Fitting a minibinder to a PPOX class F420-dependent enzyme

The surface our binder covers is a spread of beta strands, largely nonpolar, with charged and aromatic side chains on the loops and helices around it. It belongs to a PPOX class F420-dependent enzyme. The 80-residue binder meets it with two helices, a middle loop and a tail. Both the structures and the binding outcomes here are computed predictions, not measurements.

Target sequence: METRAGLDRINELGQRDHFLAVAITQRRSGEPAASVVNAGVLDHPVTGEPVVAFVARGRTAKLTHLRRTPAATLVFRADWEWIGVSGSVELAGPDDPLEGIDAERLRVLLRDIYHAAGGVHPDLEAYDREMVADRRTAVLITPERFTSNPSGGDHQEDE

Starting binder: HKDSSSSSSQRRWAKLALKAVMQMEEKFEENGFFDDDDDFFDFDMPNFKFSKKEMKKWLKAMEQALEEMVDGGLFDFFSS

Backbone model:
Amino acid sequence: METRAGLDRINELGQRDHFLAVAITQRRSGEPAASVVNAGVLDHPVTGEPVVAFVARGRTAKLTHLRRTPAATLVFRADWEWIGVSGSVELAGPDDPLEGIDAERLRVLLRDIYHAAGGVHPDLEAYDREMVADRRTAVLITPERFTSNPSGGDHQEDE
Amino acid sequence: HKDSSSSSSQRRWAKLALKAVMQMEEKFEENGFFDDDDDFFDFDMPNFKFSKKEMKKWLKAMEQALEEMVDGGLFDFFSS
């Protein structure tokens, strides 16, 4: 699947399901860990290349995993349709400096990810304060592989 | 060749990833949105809250999607 087609499919499914995704990271043991995040597609703040990103709460296990093994898989689903994306990870946050991203650019980046993930907030200054208080960290995934079910693949669900 | 060797290791890793989601479901069933939510449920929907029933259904549907992806070989990126 071409990168743009995969990203368009992610946006299509995300819009139908609150941009919810399961994020899969790797523990020190090599075993996977799962969490639920809001994730969206935007341009990398430094390179301009497309990324899939979410905003993680600081001091969580997923950030510890990603510092050790900077690779993640996100799975998006709406109804019976699904797409997974895997790629390398960059972190930008108060505990994870990224070249080219100072505190002001981080503040803007966190807002941009929130909006790309379908977020709407009535008071963005309050949003910024919450992000600082929570030590929120941008998780930027460069897409390297996609897998999805075929268009029109029916899947019978329970009522 | 890389597919056959990778495929076995990839399939094992993918089954472990599915187990991780099933463990998340089990903890959610026991605790709901209580305790350690920010490790498992790290999302923000200020104008919408899932009921426990809705979140259970969502997690179950995701489990099914992951099972299909396991069969499709999605998780080979983690093989190393």

Three-letter names such as Val36 always mean target residues, while binder residues are spelled out. Each variant is built on, and compared with, the best design so far.

Problem: Loop aspartate 38 forms a salt bridge with Arg57, loop phenylalanine 43 lies against Leu20 and Val36 through Asn38, and methionine 69, in the second helix, covers Val75 and Trp82. Is binding lower or higher after changing aspartate 38 to serine, phenylalanine 43 to methionine and methionine 69 to arginine?

Solution: Lower, the prediction says. The binder shifts, the salt bridge disappears and methionine 43 finds no lasting partner. Arginine keeps Trp82 and pairs with Asp158, apparently too little compensation.

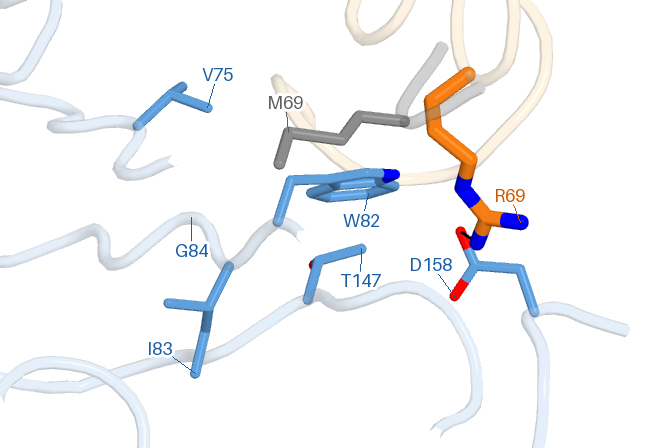
Methionine 69 to arginine near Val75, Trp82 and Asp158, with the old side chain gray, the new one orange and target residues blue. Only one of the repeated predictions is pictured each time, with dashes for its possible hydrogen bonds; the text goes by what most predictions agree on, which may be fewer bonds.

Problem: Alanine 61, in the second helix, touches Arg77. Changing alanine 61 to aspartate and methionine 69 to arginine leaves binding about equal: true or false?

Solution: True, as modelled, and we keep the starting design. The binder moves, aspartate only grazes Arg77, and arginine retains Trp82. New contacts from the first helix may offset losses along the second.

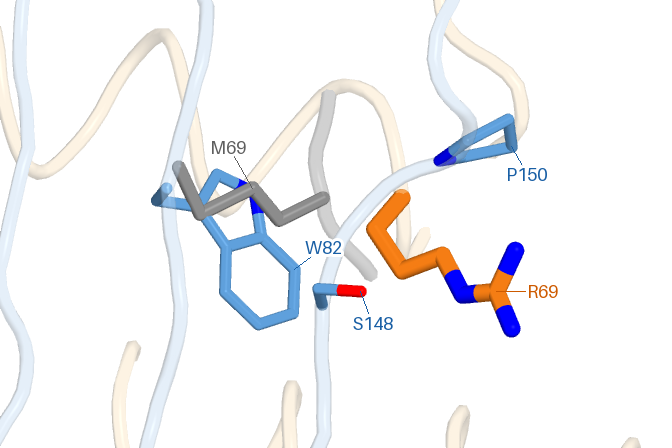
Methionine 69 to arginine near Trp82, with the old binder overlaid on the new pose.

Problem: Tryptophan 13, in the first helix, rests on Ile24 and Pro32. Tryptophan 58, in the second, covers Leu20, Val22 and Val36 and hydrogen-bonds to Asp17. Tail phenylalanine 77 skims Ala71 and Ala72. Are tryptophan 13 to phenylalanine, tryptophan 58 to phenylalanine and phenylalanine 77 to leucine likely to make the binder stickier?

Solution: Yes, likely stickier, and all three carry forward. Position 13 adds Gln26, position 58 trades Asp17 for Ala21, and leucine settles against Ser86, Gly87 and Glu144. The tail also gains backbone hydrogen bonds. Smaller nonpolar groups may sit more snugly on these strands, though none can be credited alone.

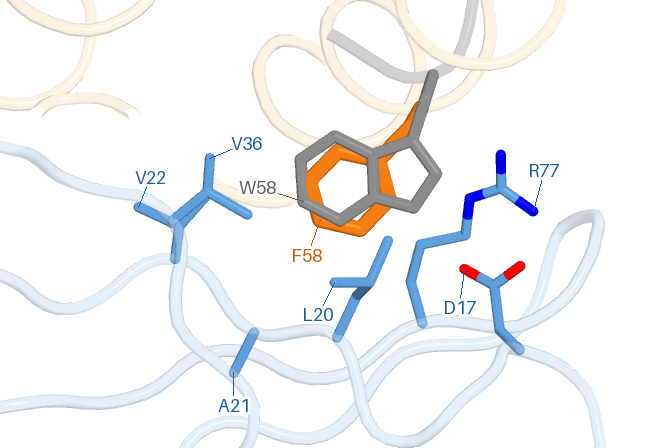
Tryptophan 58 to phenylalanine among Asp17, Leu20, Ala21, Val22 and Val36.

Problem: Beside that leucine, phenylalanine 78 spans Ile24 through Gln26, Ala71 and Ala72. Do leucine 77 to tyrosine and phenylalanine 78 to methionine strengthen or weaken the complex?

Solution: They weaken the modelled complex. Neither newcomer holds the target, and nearby backbone hydrogen bonds vanish. The original pair probably helps pin the tail down.

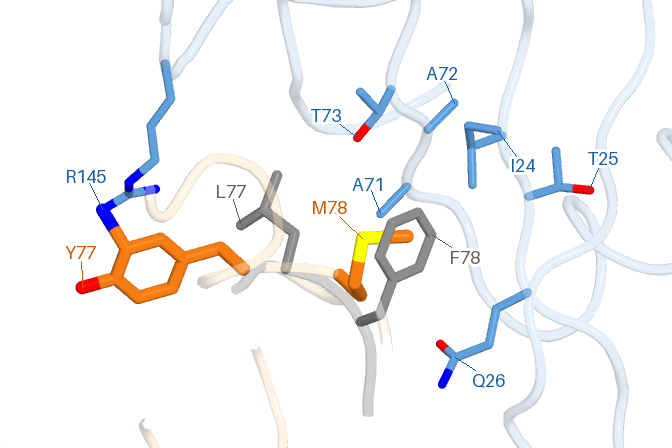
Leucine 77 to tyrosine and phenylalanine 78 to methionine, with Ile24, Gln26, Ala71 and Ala72.

Problem: Loop phenylalanine 41 touches Val36. In the tail, glycine 72 makes a backbone hydrogen bond to Thr147, and aspartate 76 pairs with Arg145. Is binding impaired by phenylalanine 41 to methionine, glycine 72 to isoleucine and aspartate 76 to proline?

Solution: Yes, it is predicted to suffer. Methionine just brushes Ala34, isoleucine meets Trp82 and proline meets Thr73. These contacts seem a poor exchange for a hydrogen bond and a salt bridge.

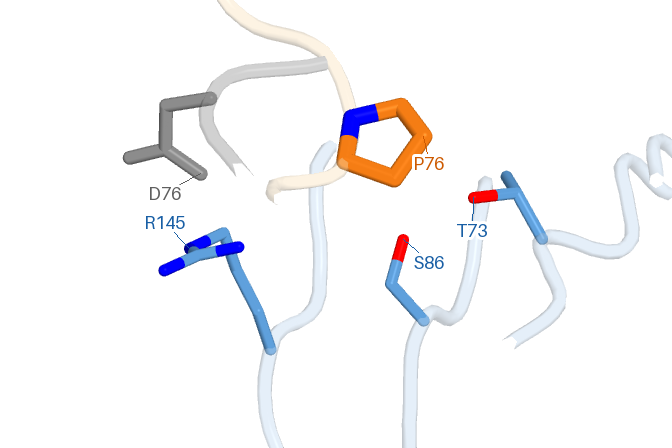
Aspartate 76 to proline near Thr73 and Arg145, with the old binder overlaid on the new pose.

Problem: Loop phenylalanine 50 sits against His18 and Leu20, and methionine 62, in the second helix, against Val22 and Val75 through Arg77. Do phenylalanine 50 to methionine and methionine 62 to isoleucine improve binding?

Solution: Yes, by prediction, making this the best design so far. Methionine keeps the same partners and isoleucine loses Phe76, so direct contacts explain little. The benefit may lie in the middle loop, which gains contact with Ala56 and Lys62 and a hydrogen bond to Arg136.

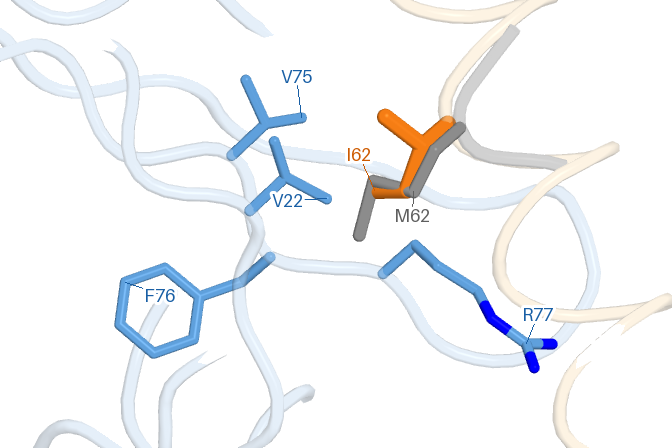
Methionine 62 to isoleucine beside Val22, Val75, Phe76 and Arg77.

Problem: Loop aspartate 39 pairs with Arg57, and glutamate 68, in the second helix, hydrogen-bonds to Trp82. Is binding lower or higher after aspartate 39 to tryptophan and glutamate 68 to arginine?

Solution: Predicted binding is much lower. Tryptophan finds no stable contact, while arginine stays beside Trp82 and pairs with Asp154 but loses the hydrogen bond. Both acids probably suit their partners better, since they can accept hydrogen bonds from them.

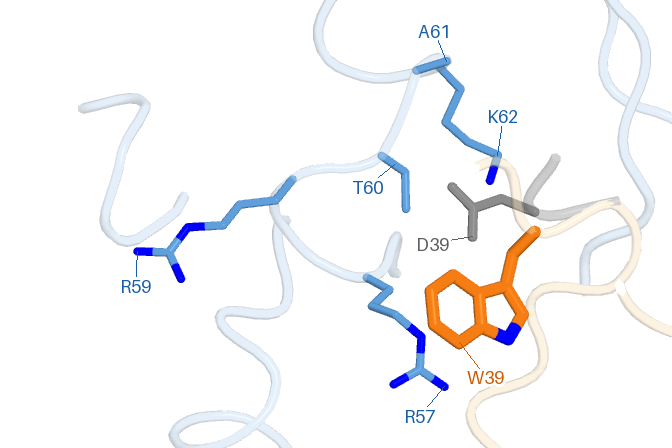
Aspartate 39 to tryptophan near Arg57 and Thr60.

Problem: Phenylalanine 13 now touches Ile24, Gln26, Glu31 and Pro32, and alanine 61 touches Arg77 and Trp80. Changing phenylalanine 13 to tryptophan and alanine 61 to lysine leaves binding about equal: true or false?

Solution: False; the variant is expected to bind far worse. The binder repositions, tryptophan keeps only Ile24, and lysine keeps only Arg77. Extra bulk and like charges side by side are plausible causes.

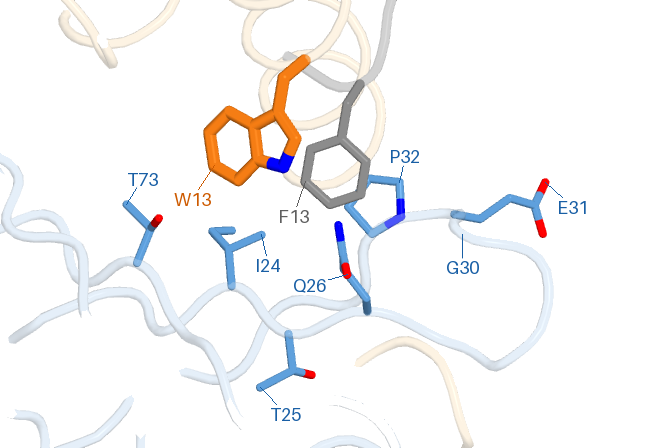
Phenylalanine 13 to tryptophan among Ile24, Gln26, Glu31 and Pro32.

Problem: Loop aspartate 44 touches Val55 and hydrogen-bonds to Asn38 and Tyr127. Is aspartate 44 to glutamate, together with phenylalanine 13 to tyrosine and glutamate 68 to arginine, likely to make the binder stickier?

Solution: No, likely far less sticky. Tyrosine retains only Pro32, the longer acid bonds to the Val55 backbone but loses Tyr127, and arginine again lacks the Trp82 hydrogen bond. Even small additions may be hard to accommodate, though the effects cannot be separated.

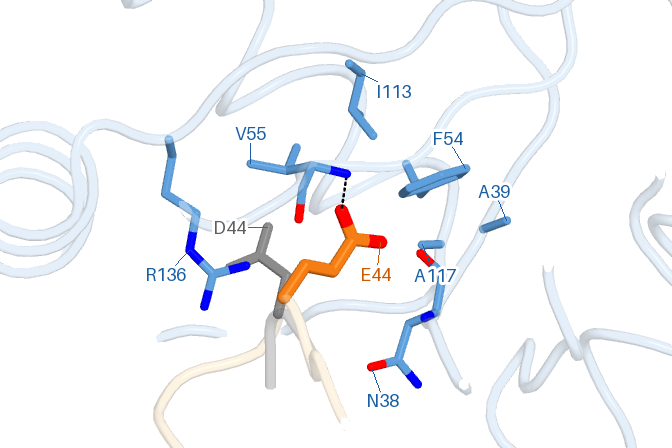
Aspartate 44 to glutamate near Asn38, Val55 and Arg136.

Problem: Methionine 24, in the first helix, lies along Ala34, Ser35 and Val36. Do methionine 24 to tryptophan and glutamate 68 to tyrosine strengthen or weaken the complex?

Solution: The prediction is a weaker complex. Tryptophan loses hold of the strand, perhaps because a rigid ring cannot follow it as a flexible chain does. Tyrosine touches Trp82 and Pro150, without glutamate's hydrogen bond.

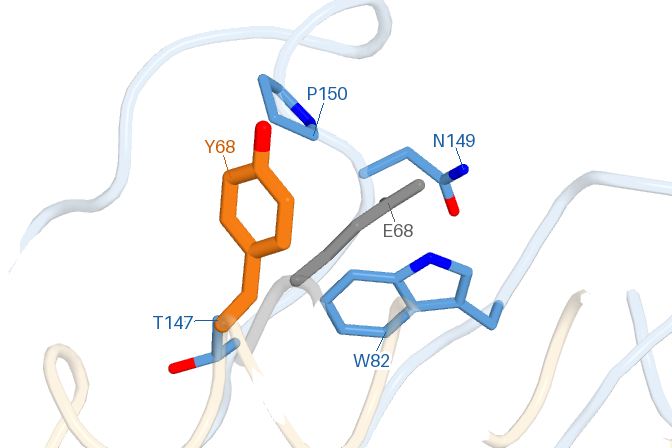
Glutamate 68 to tyrosine beside Trp82 and Pro150.

Problem: Alanine 17, in the first helix, meets Ile24 and Pro32. Phenylalanine 43 covers Leu20 and Val36, and leucine 59, in the second helix, grazes Val36. Is binding impaired by alanine 17 to glycine, phenylalanine 43 to leucine and leucine 59 to phenylalanine?

Solution: Yes, in the model. Glycine gives up most of alanine's contact, and position 59 remains marginal. Leucine 43 adds Val37, but its backbone bond to Arg136 goes, and neighboring aspartate 44 loses its partners. A loosened loop may be part of the cost.

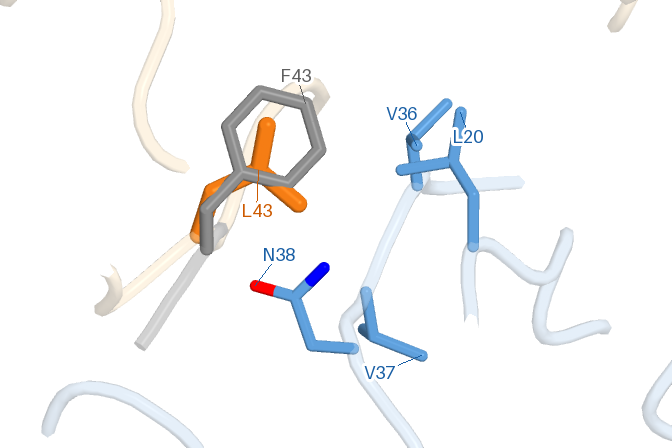
Phenylalanine 43 to leucine against Leu20, Val36 and Val37.

Problem: Loop phenylalanine 40 bonds backbone to backbone with Val36. Tail leucine 74 nestles among Thr73, Gly84, Val85 and Arg145 through Thr147. Do phenylalanine 40 to aspartate, alanine 61 to glycine and leucine 74 to isoleucine improve binding?

Solution: No, the predicted effect is roughly neutral, so they are set aside. Glycine makes less contact, but aspartate keeps the backbone bond, which needs no particular side chain. Isoleucine fills nearly the same site as leucine, probably because their size and chemistry match.

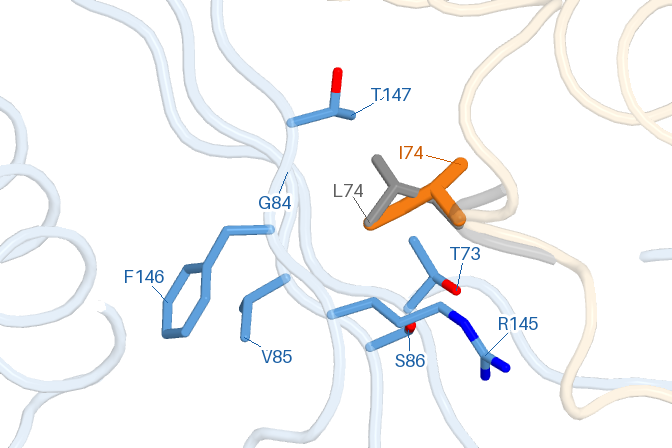
Leucine 74 to isoleucine among Thr73, Gly84, Val85 and Phe146.

Problem: Loop methionine 45 touches Asn38, lysine 57 in the second helix skims Arg77, and tail phenylalanine 75 rests on Ile24 and Thr73. Is binding lower or higher after methionine 45 to proline, lysine 57 to proline and phenylalanine 75 to tyrosine?

Solution: Far lower, as computed. The binder is displaced, proline 45 meets Tyr127, and tyrosine leaves phenylalanine's site. Proline 57 may distort its helix, and the added hydroxyl may fit poorly beside Ile24.

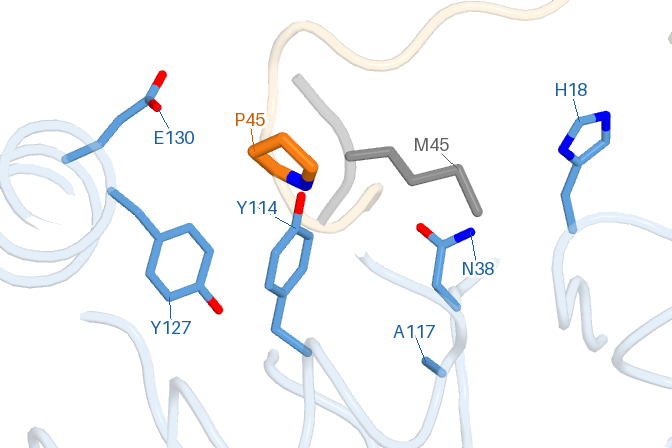
Methionine 45 to proline near Asn38 and Tyr127.

Problem: Tail serine 79 hydrogen-bonds to Gln26. Changing serine 79 to aspartate, phenylalanine 43 to isoleucine and leucine 74 to phenylalanine leaves binding about equal: true or false?

Solution: False; predicted binding is far worse. The binder shifts, both new tail residues lose their hold, and isoleucine exchanges Leu20 and Val36 for a backbone bond to Arg57. A ring may be too large for the site at position 74.

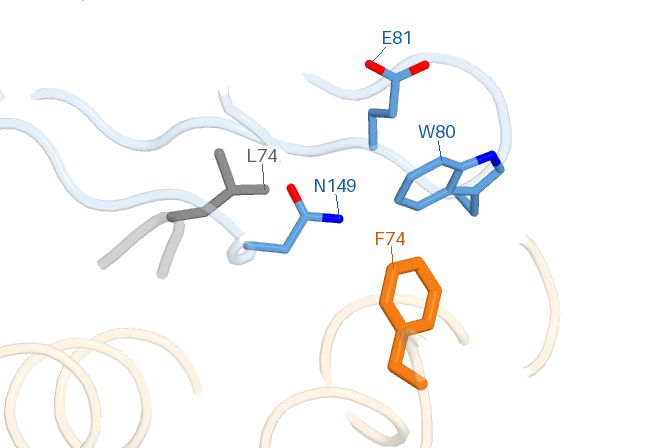
Leucine 74 to phenylalanine with Trp80, Glu81 and Asn149, the old binder overlaid on the new pose.

Problem: Glycine 72 bonds to Thr147, and phenylalanine 78 covers Thr25, Gln26, Ala71 and Ala72. Are glycine 72 to asparagine and phenylalanine 78 to asparagine likely to make the binder stickier?

Solution: No, probably much less sticky. Asparagine 72 loses the bond, as isoleucine did, suggesting the tail needs glycine's flexibility. Asparagine 78 merely brushes Gln26, a small polar substitute for a broad ring.

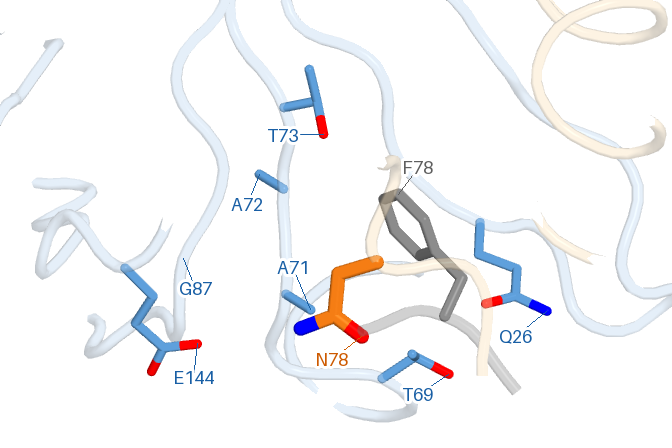
Phenylalanine 78 to asparagine near Gln26, Ala71 and Ala72.

Problem: Aspartate 44 bonds to Asn38 and Tyr127, methionine 69 covers Val75 and Trp82, and leucine 74 sits against the strands. Do aspartate 44 to phenylalanine, methionine 69 to asparagine and leucine 74 to glutamate strengthen or weaken the complex?

Solution: They are predicted to weaken it. The binder moves, and although phenylalanine reaches Ile113 and Tyr114 and asparagine hydrogen-bonds to Trp82, glutamate finds no foothold. A charge probably suits leucine's site poorly.

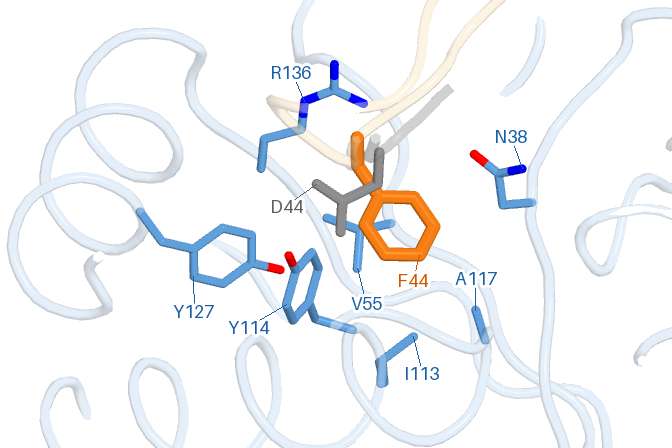
Aspartate 44 to phenylalanine among Asn38, Val55, Ile113 and Tyr114.

The best design overall is the sixth variant, predicted to bind far better than the start. It carries phenylalanines 13 and 58, methionine 50, isoleucine 62 and leucine 77.

Final binder: HKDSSSSSSQRRFAKLALKAVMQMEEKFEENGFFDDDDDFFDFDMPNFKMSKKEMKKFLKAIEQALEEMVDGGLFDLFSS

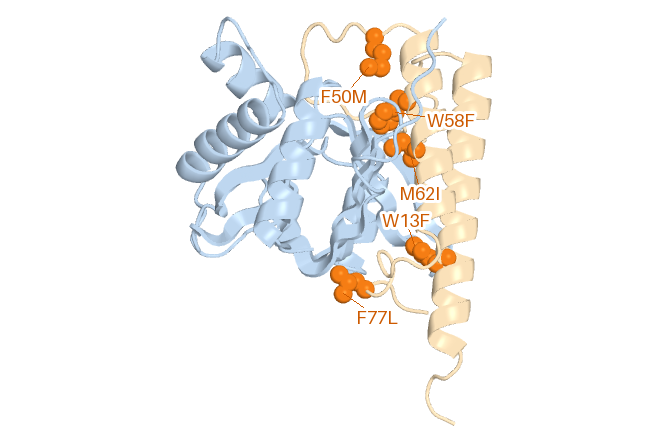
The final complex, with the target pale blue, the binder pale orange and side chains that differ from the start as orange spheres.

Since replacements came in groups, lessons about single positions are inferences. Across the strands, the predictions favor moderately sized nonpolar side chains: phenylalanine 13 by Ile24 and Pro32, methionine 24 along Ala34 through Val36, and phenylalanines 43 and 58, methionine 50 and isoleucine 62 around Leu20 and Val22. At the edges they favor acids, with aspartate 39 facing Arg57, aspartate 44 facing Tyr127 and glutamate 68 facing Trp82. Aspartate 42, never varied, pairs with Arg57, Lys62 and Arg136.

In the tail, they favor glycine 72, leucine or isoleucine 74, aspartate 76, leucine 77 and phenylalanines 75 and 78. Position 40 appears tolerant, as does 61 when kept small. They argue against larger rings at 13 and 24, a ring or charge at 74, and anything that disturbs the backbone hydrogen bonds holding the loop and tail to the target.